Student: What is the target?

Tutor: A Diabrotica protein resembling the mite group 2 allergen Gly d 2.02. The binding site is a largely hydrophobic patch of loops and strands.

Student: Here is the target sequence: MNYYHVLTVLVVLVGYSSSTRVLQCPSGGALPTVEIVSNNVRCVQSPCMVYSGAPAYININFTATDNMPSITPKYIATSFGLPVPYPVGSNACPEITNVVCPITKGQLVSYTHKMVIPFFLPRITVGLSITFVNDADKSEIFCFTTDVQVQ

And the starting nanobody, numbered sequentially: QVQLVESGGGLVQTGGSLRLSCAASGRTSSILMMGWFRQAPGKEREFVSSIFVAVGITFYANSVKGRFTISRDNAKNTVYLQMNSLKAEDTAVYYCAAHDPLLDEEDENDAGVYWGQGTQVTVSS

This is the structural model for those sequences.
Amino acid sequence: MNYYHVLTVLVVLVGYSSSTRVLQCPSGGALPTVEIVSNNVRCVQSPCMVYSGAPAYININFTATDNMPSITPKYIATSFGLPVPYPVGSNACPEITNVVCPITKGQLVSYTHKMVIPFFLPRITVGLSITFVNDADKSEIFCFTTDVQVQ
Amino acid sequence: QVQLVESGGGLVQTGGSLRLSCAASGRTSSILMMGWFRQAPGKEREFVSSIFVAVGITFYANSVKGRFTISRDNAKNTVYLQMNSLKAEDTAVYYCAAHDPLLDEEDENDAGVYWGQGTQVTVSS
């Protein structure tokens, strides 16, 4: 009787997508499509390599599950188990590239953020979580996390 | 715009102590990190210490760990560098720096970083 793991082959095939494999937040919701790019190199999965003093581009795509007048982005950098709010502004709408707020249920939404990595950090790994909040009702649209390794 | 003003440099003997201050003014509400760098004559500017200003998490270069302590007073928008057990190799111009991720490369330099003018620390035998 063979207990070969056919599922092992399927896991390898998932690793060839153009997206970055990110982790669910404890809230457990569906994940958006994420791409993190630094020095023109796409991050395949956590940890994502980023470079002190250089930009990292965070590209996010998701389908709106509800009407949204605007979106509040929340970036949290976790260092030594302590969450640090990362300032990204109060409104994601100016960084949405394919549609204009207000957003209609069913629309595909594409978001791009240029995140400049501070050179105030030594070589460390920081946990990054990104949450989008629907401003209509303050509900979570999604949350994902990945480790970022600063070079 | 953010302006940084350092103070507290000077001449001190080996084994002595100094406390540097850096006061930030202007648009300070989105400053994520502040820190200290130093540059000795003929050498590259090097990292000394930094702090996440909102939560107080600190980082140190190996060469100063255990001797230097960075701290903050957020009511004054000021960070401090307590330098103890000073050595001749600590002689340098010390620069305060601030990182604001909402300010982009057009304001001062790439990465939204502002620099102070520097304060001289000289450690003599």
């Amino acid at each position: 009787m063979n207990y070969y793991h056919v599922l092992t082959v399927l896991v390898v095939l998932v690793g060839y997508s153009s997206s970055t494999r990110v982790l669910q937040c404890p809230s457990g919701g569906a994940l958006p499509t994420v791409e993190i790019v630094s020095n023109n190199v796409r991050c395949v999965q956590s940890p994502c390599m980023v470079y002190s003093g250089a930009p990292a581009y965070i590209n996010i795509n998701f389908t709106a599950t509800d009407n949204m007048p605007s979106i509040t982005p929340k970036y949290i950098a976790t260092s030594f188990g302590l969450p640090v709010p990362y300032p990204v502004g109060s409104n994601a709408c100016p960084e949405i590239t394919n549609v204009v707020c207000p957003i209609t249920k069913g629309q595909l939404v594409s978001y791009t953020h240029k995140m400049v990595i501070p050179f105030f950090l030594p070589r460390i790994t920081v946990g990054l979580s990104i949450t989008f909040v629907n401003d209509a009702d303050k509900s979570e649209i999604f949350c994902f996390t990945t480790d970022v390794q600063v070079q | 715009q953010v302006q940084l003003v350092e103070s507290g440099g000077g001449l001190v003997q080996t084994g002595g102590s100094l406390r540097l201050s850096c006061a930030a003014s202007g648009r300070t509400s989105s400053i994520l990190m502040m820190g200290w760098f130093r540059q000795a004559p003929g050498k590259e500017r090097e990292f000394v210490s930094s702090i996440f200003v909102a939560v107080g998490i600190t980082f140190y270069a190996n060469s100063v760990k255990g001797r230097f302590t960075i701290s903050r007073d957020n009511a004054k928008n000021t960070v401090y560098l307590q330098m103890n057990s000073l050595k001749a190799e600590d002689t340098a111009v010390y620069y305060c720096a601030a990182h604001d991720p909402l300010l982009d490369e057009e304001d001062e330099n790439d990465a939204g970083v502002y620099w102070g003018q520097g304060t001289q620390v000289t450690v003599s035998s």

What kind of evidence do we have?

Tutor: All structures and binding effects here are computed, not measured.

Student: Binder V55 in CDR2 touches target V84, and L102 in CDR3 touches target P87 and V88. Do V55M and L102M improve predicted binding?

Tutor: No, they make it much worse. No reliable pose emerges, so contacts cannot explain why. The starting design remains the current lead.

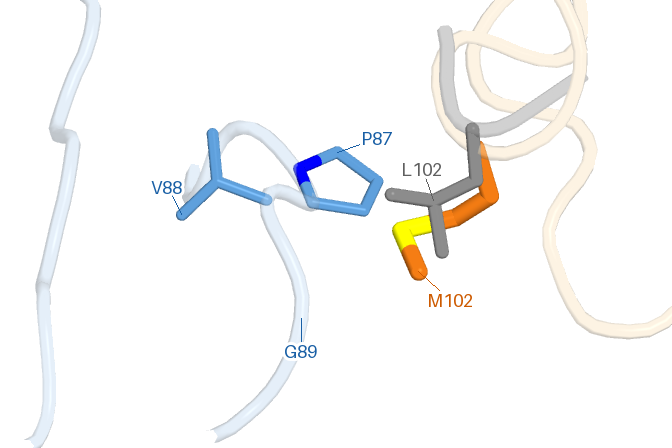
L102M beside target P87, V88 and G89, with the old side chain gray, the new one orange and target residues blue. Here and below, any dashes link polar atoms that lie close in one sampled model; some don't hold up in repeat predictions, and the text doesn't count them.

Student: In CDR1, L32 rests on target Y86 and P87, while G112 in CDR3 has no steady contact. Briefly: L32F with G112N, and predicted binding?

Tutor: They improve it, and both carry forward. F32 adds target V84, N112 reaches target V116, and binder A111 picks up target F119. The broader ring plausibly covers more hydrophobic surface, but either change could be responsible.

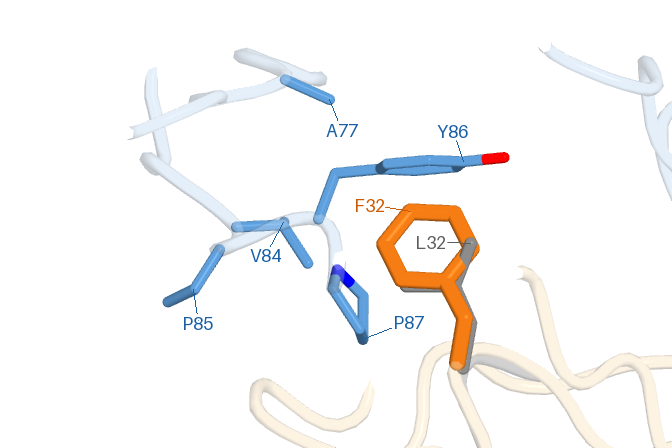
L32F with target A77, V84, P85, Y86 and P87.

Student: CDR1's M33 contacts target P118, F120 and L121; M34 only grazes F120. Is M33F with M34L a predicted gain, loss or neutral?

Tutor: A large loss. Both keep their contacts, though binder F52 loses target L121. A rigid ring may fit less well than flexible methionine, but the contacts explain little.

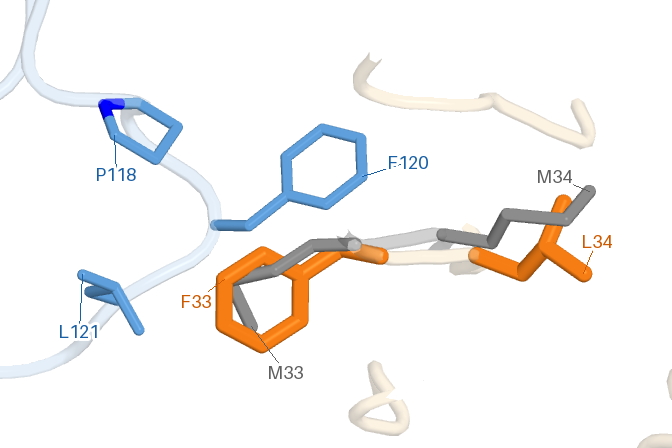
M33F and M34L with target P118, F120 and L121.

Student: G35 in CDR1 brushes target F120, and F59 in CDR2 spans target F80, L121, P122 and I124. Do G35V and F59L help in the model?

Tutor: No, predicted binding is far worse. L59 keeps only P122. V35 now presses on F120, while binder F47 loses that contact and S50 loses its hydrogen bond to the F120 backbone. Valine probably crowds the space, and leucine covers too little.

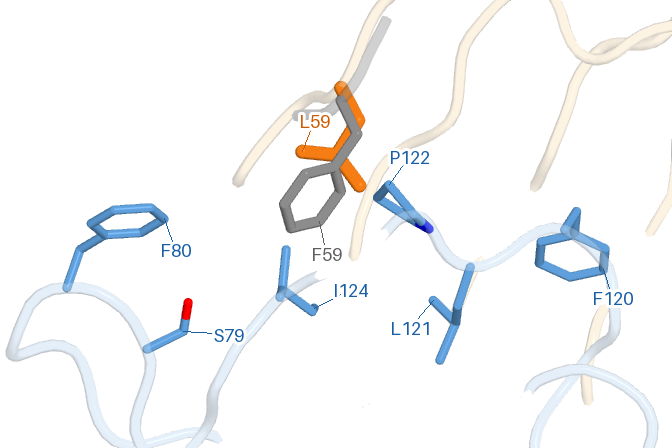
F59L with target S79, F80, F120, L121, P122 and I124.

Student: T58 in CDR2 makes no steady contact; V113 in CDR3 touches target F119 and F120. What do T58A and V113T do to predicted binding?

Tutor: They improve it, giving a new current lead. A58 stays off the target and T113 keeps only F120. However, binder F32 gains target P118, and H99 contacts target V116 and hydrogen-bonds to its backbone. CDR3 may settle differently, though neither change is isolated.

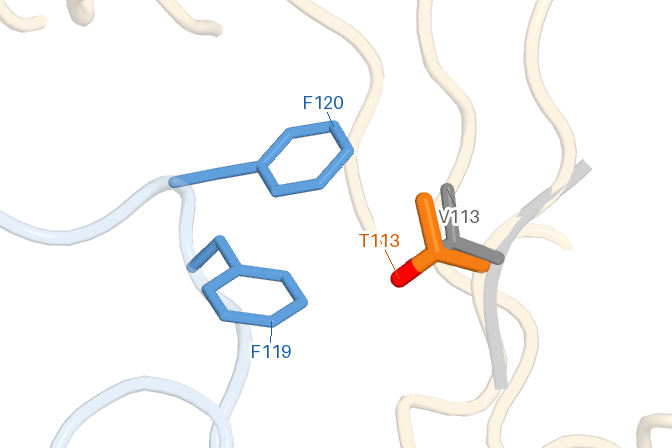
V113T with target F119 and F120.

Student: In CDR3, A98 skims target F120, and P101 lies against target Y86 and P87. Gain, loss or neutral for A98L with P101F?

Tutor: A large predicted loss. L98 adds nothing, F101 keeps only P87, and binder S30, F32 and F52 each lose a contact. Proline restricts the backbone, so replacing it may disturb the loop's shape.

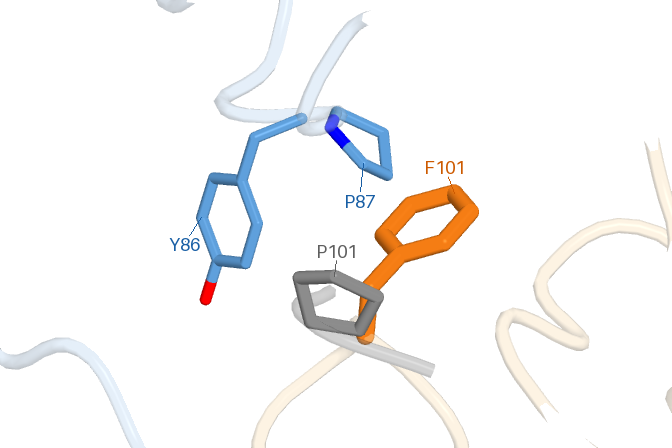
P101F with target Y86 and P87.

Student: A54 in CDR2 grazes target V84 and P85. H99 in CDR3 contacts target V116, P118 and F120, with that hydrogen bond. Do A54S and H99F improve predicted binding?

Tutor: Yes, and both join the current lead. S54 remains peripheral. F99 gives up the hydrogen bond but keeps those neighbors and adds target Y86. A nonpolar ring likely suits this hydrophobic spot, even though binder S30, F32 and F52 each shed a contact.

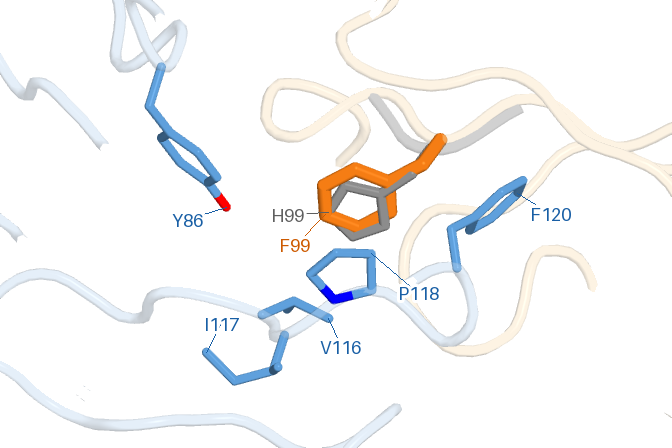
H99F with target Y86, V116, I117, P118 and F120.

Student: Binder F59 still covers target F80, L121, P122 and I124, and N112 touches target V116. Briefly, what is expected from F59V with N112D?

Tutor: Weaker binding. V59 loses all those partners and just brushes target F120, while D112 hardly reaches V116. As with leucine, a smaller residue at 59 seems unable to replace the ring. A charge beside V116 may also cost something.

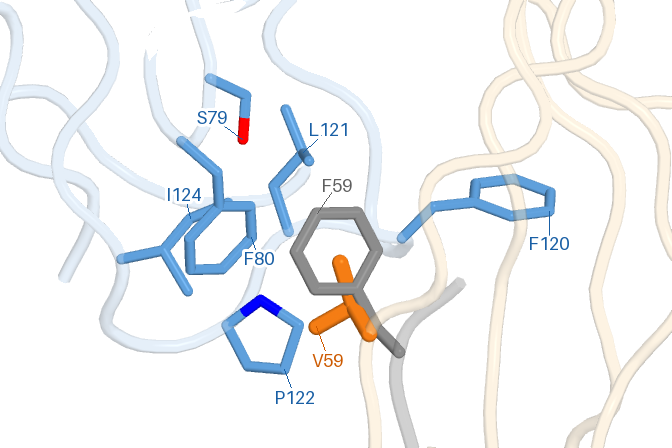
F59V with target S79, F80, F120, L121, P122 and I124.

Student: Binder F99 sits among target Y86, V116, P118 and F120; D110 in CDR3 grazes target F119. How would you label F99W with D110G?

Tutor: A large predicted loss. W99 keeps the same partners, but G110 has no steady contact, and binder A111 loses target G53 and F119. Tryptophan may be too bulky, or glycine may loosen the loop.

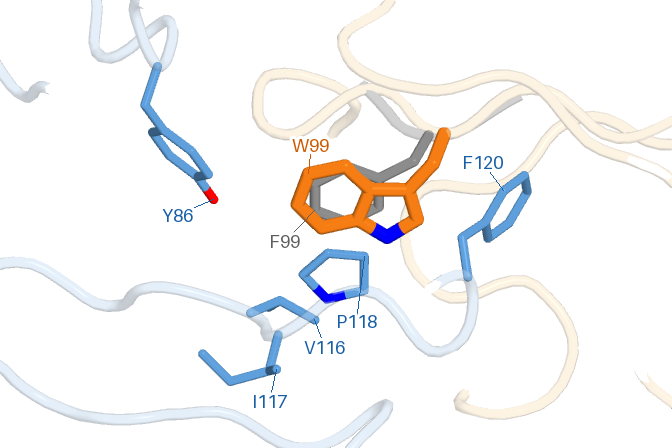
F99W with target Y86, V116, I117, P118 and F120.

Student: S50 in CDR2 touches target F120 and hydrogen-bonds to its backbone, and F99 contacts the same residue and its surroundings. Does S50F with F99E improve modelled binding?

Tutor: No, it is much worse. F50 reaches target P122 but cannot form the hydrogen bond, and binder F47 loses F120. E99 drops target Y86 and V116. Placing a carboxylate among hydrophobic residues probably compounds the damage.

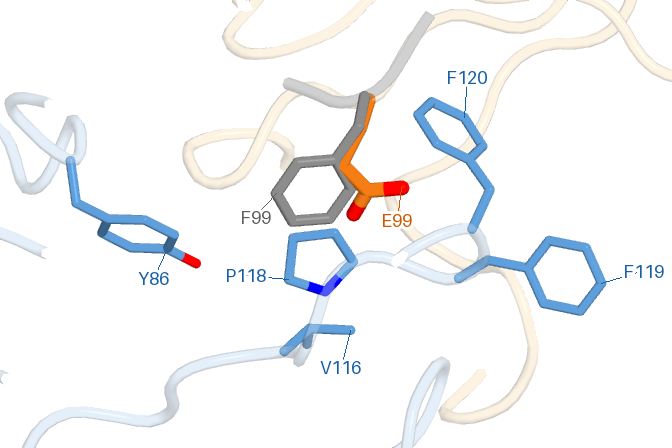
F99E with target Y86, V116, P118, F119 and F120.

Student: Binder F32 lies along target V84, P85, Y86 and P87, and N112 meets target V116. What about F32R with N112G?

Tutor: They sharply impair predicted binding. R32 retains only P87, G112 scarcely reaches V116, and binder F52, V55 and I57 lose contacts too. Charged, flexible arginine seems a poor match for this nonpolar stretch, though the return to glycine may contribute.

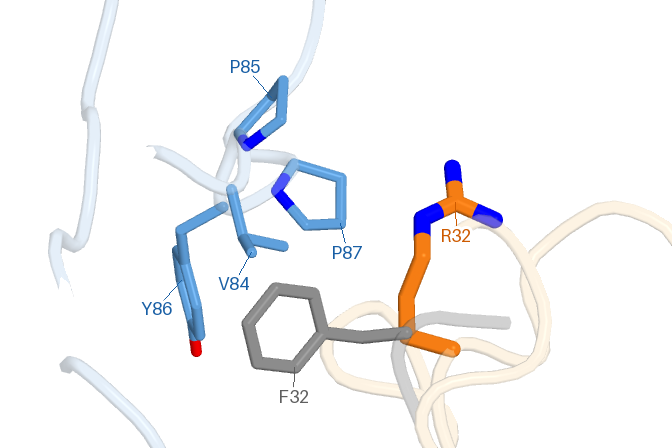
F32R with target V84, P85, Y86 and P87.

Student: Binder G35 lightly touches target F120, and N112 still rests on target V116. Is G35K with N112F a gain, loss or neutral?

Tutor: A large predicted loss, without a trustworthy pose to interpret. Given the valine variant, I suspect there is no room for lysine at 35.

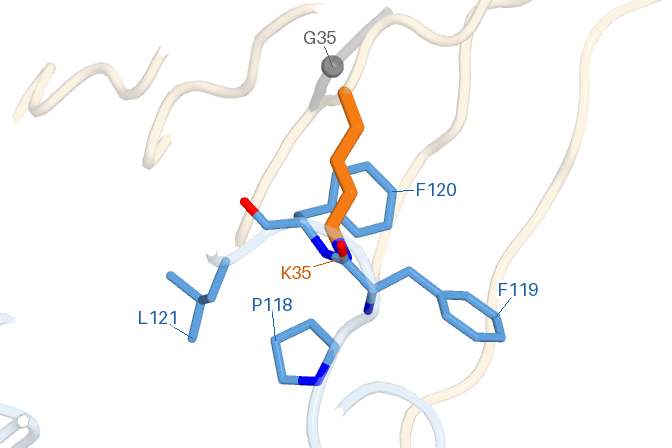
G35K, laid onto the earlier design's pose, with target P118, F119, F120 and L121.

Student: Take binder G35 at the edge of target F120, and V55 on target V84. Do G35W and V55F improve predicted binding?

Tutor: No, they make it far worse. F55 adds target A77, S79 and L82, and W35 touches target P118. Yet binder M33 and F47 lose target F120, and F37 loses target F119. Tryptophan likely fills the space F120 needs, and the added contacts do not compensate.

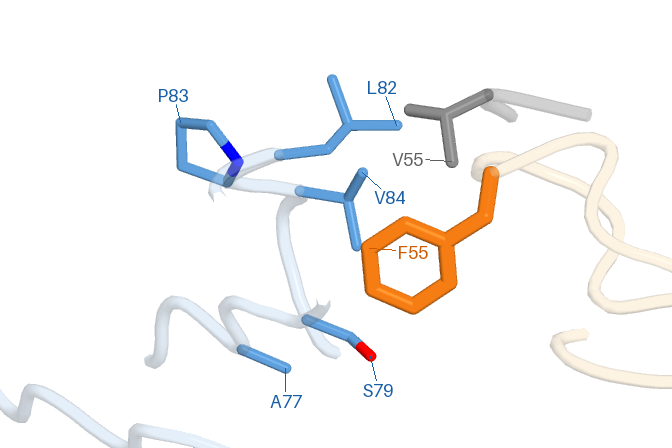
V55F with target A77, S79, L82, P83 and V84.

Student: Binder F99 contacts target Y86, V116, P118 and F120, while T113 touches only F120. Briefly: F99H with T113I, and predicted binding?

Tutor: They impair it. I113 regains target F119, but H99 loses Y86 and V116. This fits a preference for phenylalanine at 99. It also suggests that reaching F119 from 113 is worth little, since valine did so too.

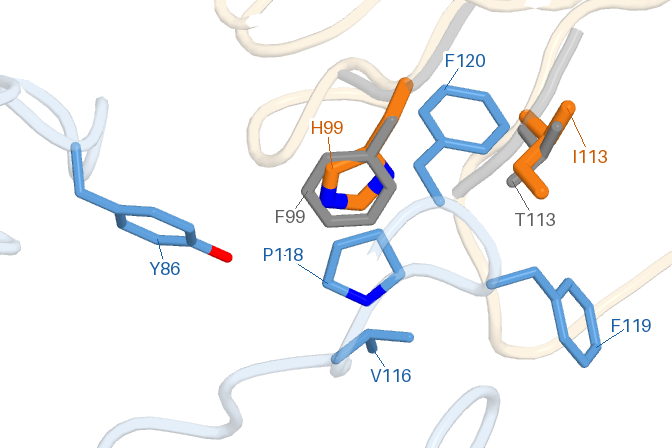
F99H and T113I with target Y86, V116, P118, F119 and F120.

Student: Binder S50 hydrogen-bonds to the backbone of target F120, which A98 only skims. Gain, loss or neutral for S50T with A98M?

Tutor: A predicted loss. T50 still touches F120 but loses the hydrogen bond, M98 adds nothing, and nearby contacts reshuffle. Threonine has a hydroxyl too, but its extra methyl may spoil the geometry.

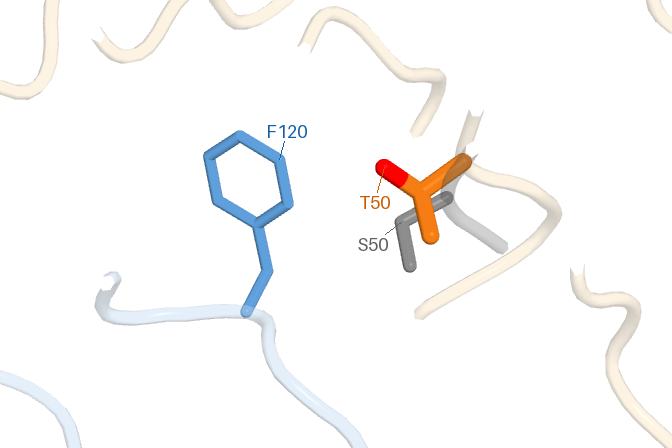
S50T with target F120.

Student: Which design comes out best overall?

Tutor: The one carrying L32F, A54S, T58A, H99F, G112N and V113T. It has a confidently modelled interface and is predicted to bind far better than the start.

Its sequence is: QVQLVESGGGLVQTGGSLRLSCAASGRTSSIFMMGWFRQAPGKEREFVSSIFVSVGIAFYANSVKGRFTISRDNAKNTVYLQMNSLKAEDTAVYYCAAFDPLLDEEDENDANTYWGQGTQVTVSS

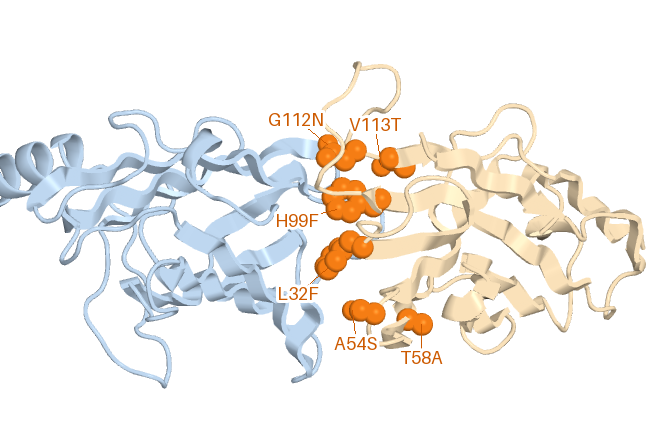
The final complex, with the target pale blue, the binder pale orange and side chains that differ from the start as orange spheres.

Student: So what does this target want from a binder?

Tutor: The predictions favor a snug, mostly hydrophobic cradle for target F120, built from binder M33, A97, F99, T113 and framework F37 and F47. They favor glycine at 35, apparently to leave room, and serine at 50 for the backbone hydrogen bond.

Around that cradle, they favor phenylalanine at binder 32 along target V84 to P87, at 59 against target F80, L121, P122 and I124, and at 99 between target Y86 and F120. Binder F52, V55 and I57 cover the target's S79 to V84 stretch, P101 and L102 cover its Y86 to G89 loop, and neutral N112 meets its V116.

They disfavor added bulk at binder 35, 50, 55 or 98, a smaller residue at 59, and charges against the hydrophobic patch. Because changes came in pairs, each single-position preference remains an inference.